# A nanobody against thioredoxin from Sinobacterium caligoides

The target is a thioredoxin from Sinobacterium caligoides, possibly a single domain of the full protein. The binding site lies mainly on two helical stretches, with some loop residues at its edge, and the binder is a 113-residue nanobody (VHH).

Target sequence: MQESLPAYQKDLAVILEHIDRRDSFVLNIVADWCTDCTERQAPLMAGFVERLNDESILTVQLLAQHEKNEYLSPEHCSFVAKLGGHGFPRTVAFINGIADSESYVEVVEEHTMKKLADKFIQKLRAN

Starting binder: DVQLQASGGGSVQAGGSLRLSCVASQNISIFAILGWYRQVPGSQRERVALIFLSLKKYAGSVEGRFTISRDNAKNSIYLQMNNLKPEDSAVYYCRALDKKLYWGQGTQVTVSS

Backbone model:
């Protein structure tokens, strides 16, 4: 059986809707060619998402590229550039539709993922 | 800070057309999510349309009748409203969302039967 896409992976249009509605949420940005994304972070993502969802924090993932240096669309390219550009995996909080000034690149180990989830819980609960 | 100036409202008969314009005081980033919202007194503002580069989305009630567009050279956002109905009567606001949220002042649209 072929693996399906994770339930937390969403199209850009869905993510733009959350932003436009002024939602607060966590966004994880990945690329298919990125081994830090696919081999290191991916096995940890379900636990990370579950931890955040248990705190009622919406957590979604955007696939930016299938291949290196080739965004899925010009809109993907512009959106990722807005959030800090090339650097995968990237994780960033949105607070009332505004991206937080800090984003976290290459957080790919279990202990740092747990610390990152705790940081987002603290940050988004206060909002 | 960016200031948004909306215009083009007015009174029309049902079935008519209006074109709203929103001019920004400074260049609008290509990364901004731009939109038009409307509000009837006593209700919450509702989104009518948004645009991000070439990606456009519309409220179901206006799909097929309204068109959002942008002209980066003129720092402007437009809403072409065709086949207007009395339920389209509202104050219309433009909005830009980038690193900050910017609202224009409203322009009144009144559609009489």
């Amino acid at each position: 059986m072929q693996e399906s896409l994770p339930a937390y992976q969403k199209d850009l249009a869905v993510i733009l809707e959350h932003i436009d509605r002024r939602d607060s949420f966590v966004l994880n940005i990945v690329a298919d060619w990125c081994t830090d994304c696919t081999e290191r972070q991916a096995p940890l993502m379900a636990g990370f998402v579950e931890r955040l969802n248990d705190e009622s924090i919406l957590t979604v993932q955007l696939l930016a590229q299938h291949e290196k240096n080739e965004y899925l669309s010009p809109e993907h390219c512009s959106f990722v550039a807005k959030l800090g550009g090339h650097g995968f995996p990237r994780t960033v909080a949105f607070i009332n539709g505004i991206a937080d000034s800090e984003s976290y690149v290459e957080v790919v180990e279990e202990h740092t993922m747990k610390k990152l989830a705790d940081k987002f819980i603290q940050k988004l609960r206060a909002n | 800070d960016v200031q948004l100036q909306a215009s083009g409202g007015g009174s029309v008969q049902a079935g008519g057309s209006l074109r709203l314009s929103c001019v920004a005081s400074q260049n609008i980033s290509i990364f901004a999510i731009l939109g038009w919202y409307r509000q009837v007194p006593g209700s919450q503002r509702e989104r009518v349309a948004l645009i991000f580069l070439s990606l456009k989305k519309y409220a179901g009630s206006v799909e097929g009748r309204f068109t959002i567009s942008r002209d980066n050279a003129k720092n402007s956002i437009y809403l072409q409203m065709n086949n207007l109905k009395p339920e389209d009567s509202a104050v219309y606001y433009c909005r830009a969302l980038d690193k900050k949220l910017y609202w224009g002042q409203g322009t009144q649209v009144t559609v009489s039967s």

On the target, one helical stretch supplies L12, A13, L16, E17, I19 and D20, and the other supplies P74, E75, S78, F79, A81 and K82. The loop residues are R22, G97 and I98. Numbering runs sequentially along each chain and follows no antibody scheme.

All structures and binding effects here come from computation, not measurement. Each mutant is built on the best design so far, called the parent, and compared with it.

## The surface from P74 to K82

The first mutation is D98->A in the binder's CDR3, where the aspartate forms a salt bridge with target K82. The change is predicted to decrease affinity sharply. The mutant cannot be placed reliably on the target, so there are no new contacts to read. Losing the charge pair is the likely cause, and the starting design remains the parent.

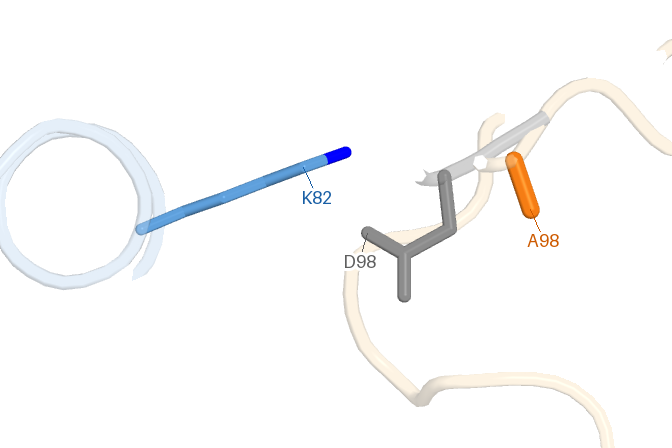
D98->A beside target K82, with the old side chain gray, the new one orange and target residues blue, as in all the close-ups. Only one of the repeated predictions is pictured each time, with dashes for its possible hydrogen bonds; the text follows the consensus of the predictions, so the two can differ.

In CDR2, L53->M replaces a leucine that rests against target E75 and S78. By the model's reckoning, this mutant is a stronger binder than the parent. Methionine keeps those contacts and reaches target P74, while binder L55 picks up target L12. A longer, unbranched side chain probably follows this surface more closely. M53 is carried forward.

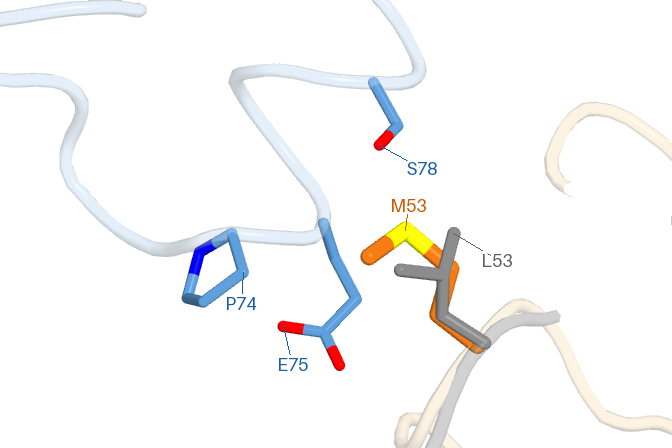
L53->M with target P74, E75 and S78.

K99->N alters a CDR3 lysine that only grazes target I98. Predicted binding improves. The asparagine lies lightly against target K82 and I98. Elsewhere, binder K57 gains a packing contact with target E17, and binder F31 loses its backbone hydrogen bond to K82. These shifts do not clearly explain the gain, though removing a positive charge near K82 may help. N99 joins M53 in the parent.

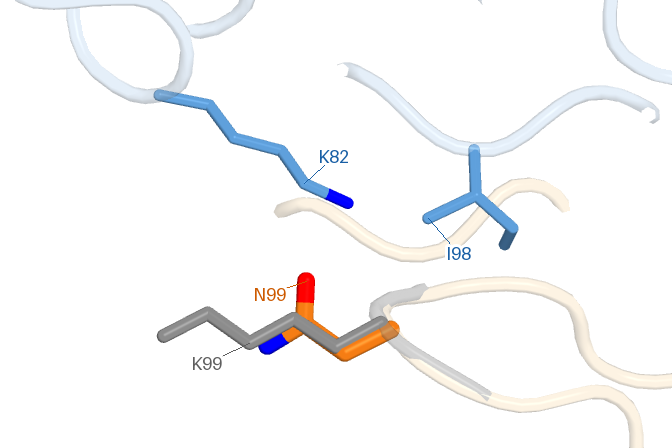
K99->N with target K82 and I98.

F31->N, in CDR1, replaces a ring that lies against target S78 and K82. Carrying it, the binder is expected to attach about as firmly as before. Asparagine hydrogen-bonds to S78 and still touches K82, and binder R47 no longer sits close to the like-charged target R21. The hydrogen bond may make up for the lost ring on this polar patch. The parent keeps F31.

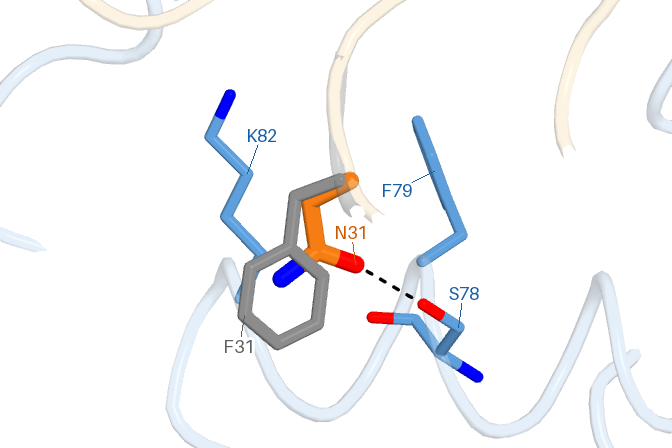
F31->N with target S78, F79 and K82.

D98->T puts a small, neutral, polar residue in place of the binder's salt-bridge partner for target K82. The computed affinity falls steeply. Threonine only brushes target K82 and I98. Together with the alanine mutant, this suggests that the lysine needs an opposite charge and that a hydroxyl is no substitute. D98 stays.

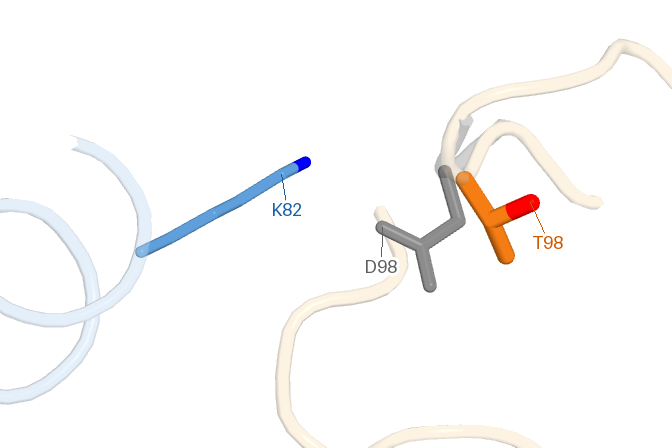
D98->T beside target K82.

## Target E17, D20 and the surface between the helices

L50->R changes a CDR2 leucine that sits against target E17 and D20. The model rates this mutant a stronger binder than the parent. Arginine forms a salt bridge with E17 and stays against D20, and binder S54 gains a hydrogen bond to target E75. Binder R47 loses packing against E17 but also moves clear of target R21, and binder L55 leaves target A13.

The likely benefit is that a positive side chain complements two carboxylates that leucine could only cover. The parent now carries R50, M53 and N99.

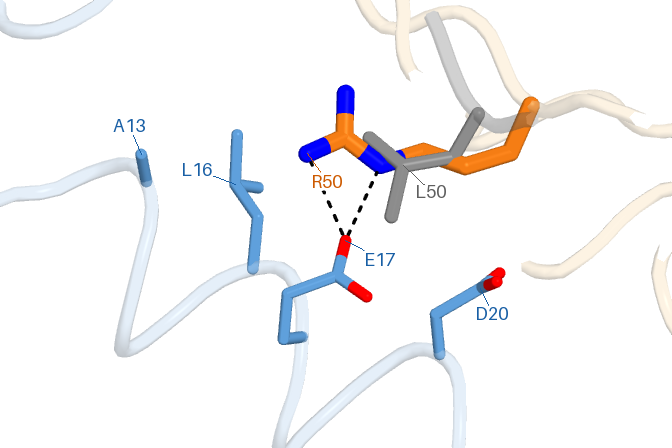
L50->R with target A13, L16, E17 and D20.

F52->L shrinks a CDR2 side chain that spans both helical stretches, touching target L16, E75 and F79. Modelled binding worsens greatly. Leucine reaches only L16, and binder I33 loses its own contact with that residue. Hydrophobicity alone seems insufficient here, since the ring's reach and flat shape probably let it bridge the gap. F52 is retained.

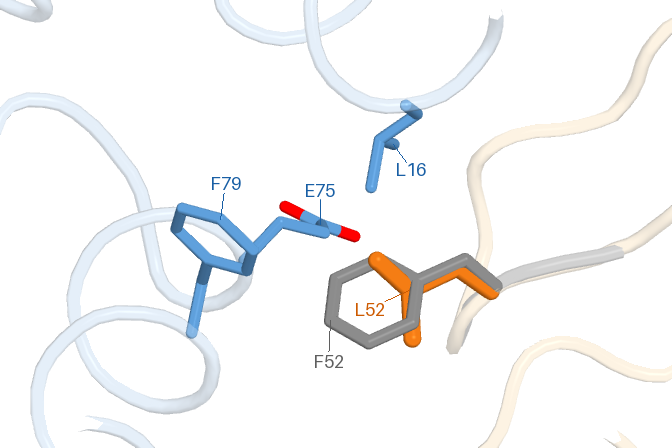
F52->L with target L16, E75 and F79.

## CDR3 from K82 to I19 and D20

D98->M exchanges the aspartate paired with target K82 for a long, nonpolar side chain. With it, the binder is expected to attach far less firmly. Methionine finds no lasting contact on the target, and binder K57 slips away from target E17. Small, polar and long neutral replacements all cost heavily, which points to the negative charge as the feature that matters. The parent keeps D98.

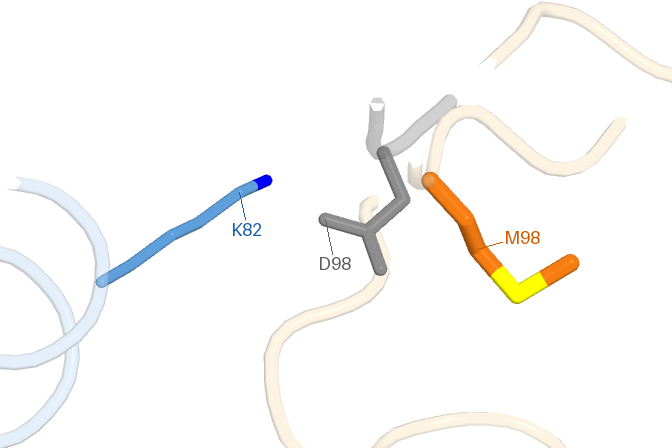
D98->M beside target K82.

R95->H replaces a CDR3 arginine that holds target D20 through both a salt bridge and a backbone hydrogen bond. The mutation greatly decreases predicted affinity. Histidine makes only slight contact with D20. Being shorter and mostly uncharged at neutral pH, it probably cannot supply either interaction, and R95 stays.

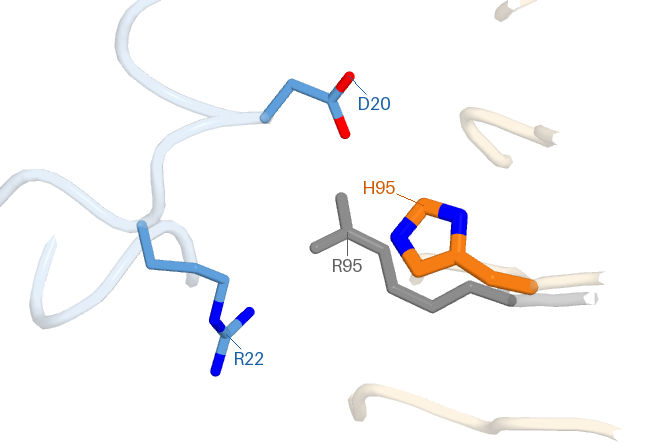
R95->H with target D20 and R22.

L97->P changes the CDR3 leucine that leans on target I19. By the model's reckoning, the mutant is a far weaker binder than the parent, and no dependable bound arrangement emerges. Proline gives up leucine's reach and constrains the backbone, so it may both uncover I19 and distort the loop that carries binder R95 and D98. The mutation is not kept.

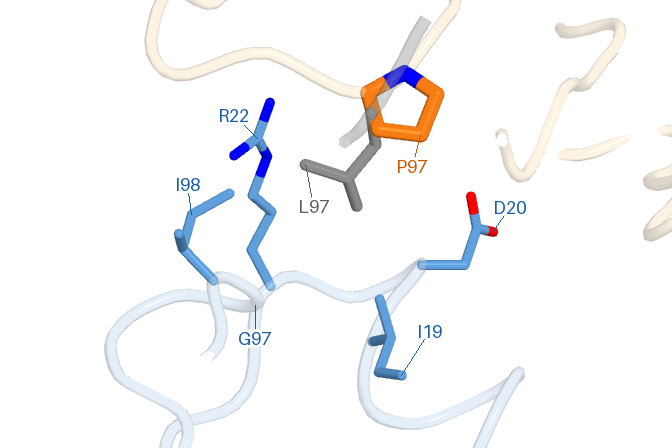
L97->P with target I19, D20, R22, G97 and I98.

## The hydrophobic patch around L16 and I19

F52->W enlarges the binder ring that touches target L16, E75 and F79. Predicted binding worsens, though less than with leucine. Tryptophan keeps those contacts and adds target S78, but its neighbors are disturbed. Binder I33 trades target L16 for D20, M53 loses target P74, and S54 loses its backbone hydrogen bond to E75. The larger ring appears to bridge the helices at the price of crowding the residues around it, and the parent keeps F52.

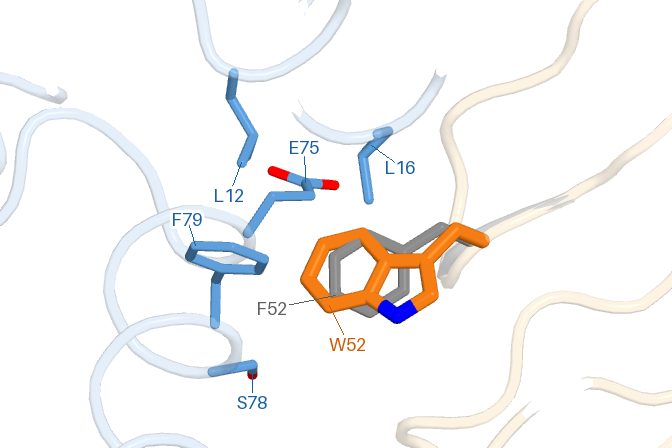
F52->W with target L12, L16, E75, S78 and F79.

I33->D introduces a charge at a CDR1 position that covers target L16 and I19. The model expects this mutant to attach much less firmly and cannot settle on how it would sit. A carboxylate is probably a poor match for two hydrophobic side chains, especially with the acidic target D20 nearby. I33 stays.

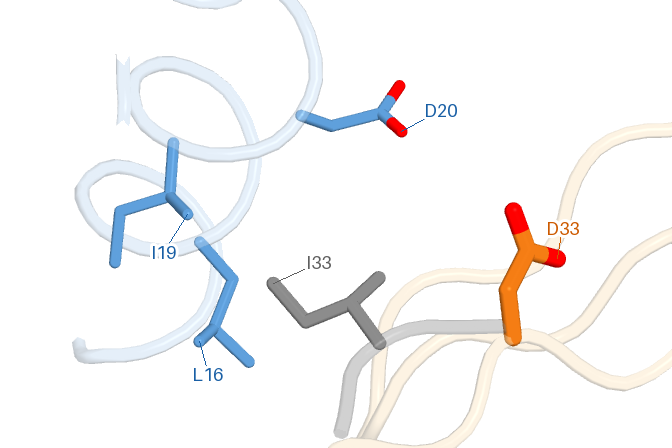
I33->D with target L16, I19 and D20.

L97->Y puts an aromatic side chain in place of the binder leucine against target I19. The computed affinity drops sharply. Tyrosine keeps I19, extends to target G97 and I98, and hydrogen-bonds to the backbone of both. Meanwhile, binder R50 shifts from target D20 toward L16, and binder L101 loses target R22.

The added contacts may come at the cost of seating the rest of the binder less well. Taken with proline, the result suggests that leucine's particular size and shape suit this spot, and L97 is retained.

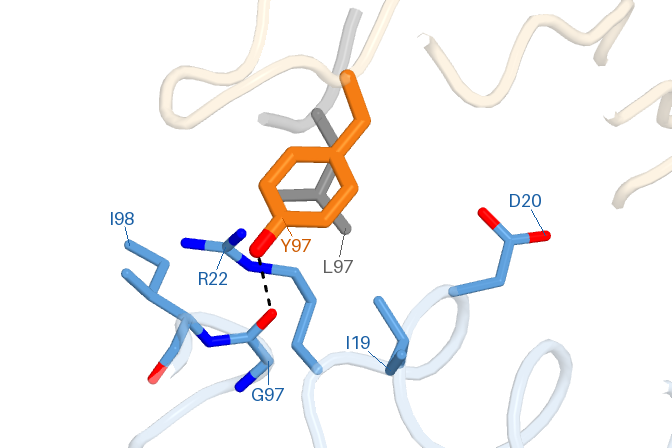
L97->Y with target I19, D20, R22, G97 and I98.

F52->I substitutes a beta-branched side chain for the binder ring lying on target L16, E75 and F79. The model ranks it a far weaker binder than the parent and gives no trustworthy placement. Like leucine, isoleucine probably cannot span the two helices. Of the residues tried here, phenylalanine appears to fit best, and it stays.

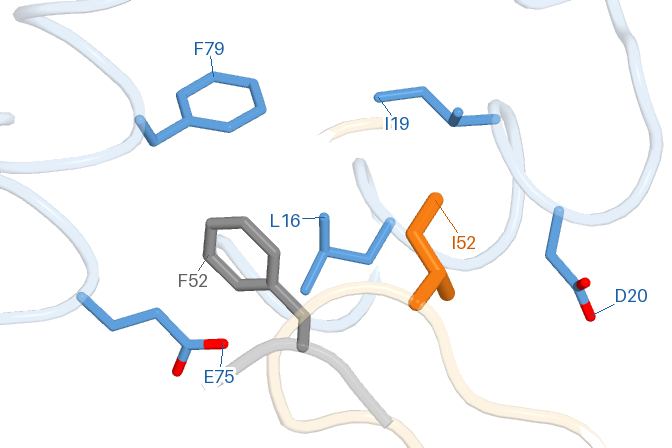
F52->I with target L16, I19, D20, E75 and F79.

## CDR2 beside E75 and E17

L55->Y replaces a binder leucine that, in the current parent, rests on target E75. Modelled binding worsens substantially. Tyrosine keeps E75 and adds target L12 and L16, so the contacts do not explain the loss. The bulkier ring may fit with some strain. The parent keeps L55.

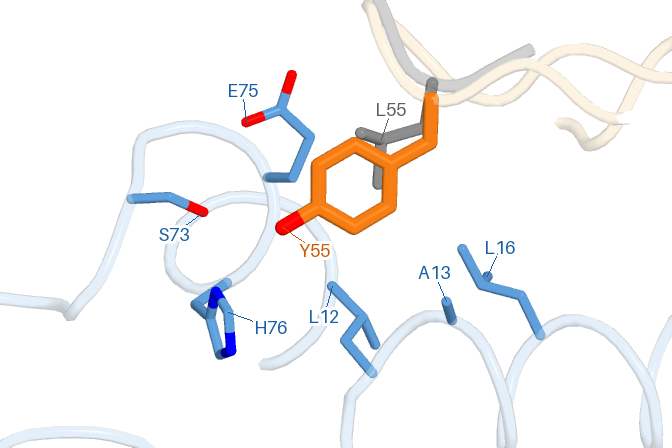
L55->Y with target L12, A13, L16, S73, E75 and H76.

K57->G removes a binder side chain that lies against target E17. Carrying this mutation, the binder is predicted to attach less firmly. Glycine has no persistent contact with the target, although binder L55 gains one with target L16. The loss may reflect both the missing positive charge near E17 and a more flexible backbone. K57 stays.

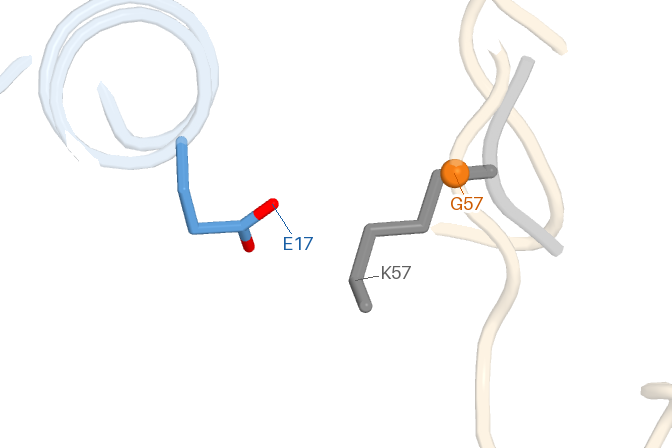
K57->G beside target E17.

## The resulting design and what the target wants

The best design is L50->R/L53->M/K99->N. It is predicted to bind far better than the starting nanobody, and its interface is modelled with confidence.

Final binder: DVQLQASGGGSVQAGGSLRLSCVASQNISIFAILGWYRQVPGSQRERVARIFMSLKKYAGSVEGRFTISRDNAKNSIYLQMNNLKPEDSAVYYCRALDNKLYWGQGTQVTVSS

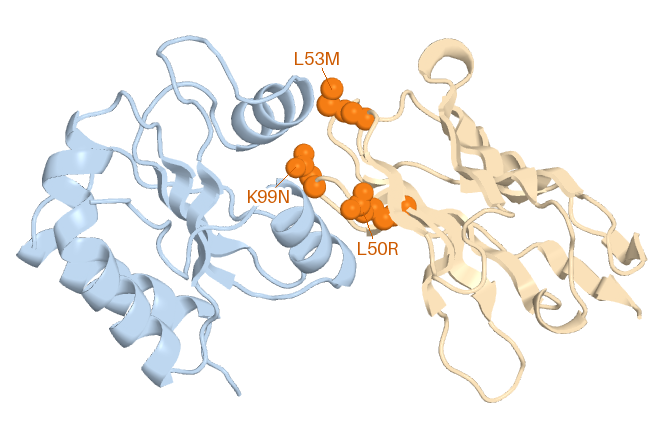
The whole final complex, with the target pale blue, the binder pale orange and the side chains that differ from the start shown as orange spheres.

The predictions favor a closely fitted hydrophobic center flanked by complementary charges. In the center, they favor phenylalanine at binder position 52 to bridge target L16 and F79, isoleucine at 33 over L16 and I19, and leucine at 97 against I19. Along target P74, E75 and S78, they favor methionine at binder 53 and leucine at 55.

Facing the acidic target E17 and D20, the predictions favor long, positive side chains, namely binder R95, R50 and K57. The framework residues R47 and Y37 also engage this patch but are untested. Facing target K82, they favor aspartate at binder 98, with asparagine in preference to lysine at 99. Binder position 31 is more permissive, accepting phenylalanine or asparagine about equally.

The changes to avoid, on these predictions, are neutral replacements for D98 or R95, an acid at 33, proline at 97, glycine at 57 and smaller aliphatic residues at 52. Larger aromatics at 52, 55 and 97 are also disfavored, even though each touches more of the target than the residue it replaces.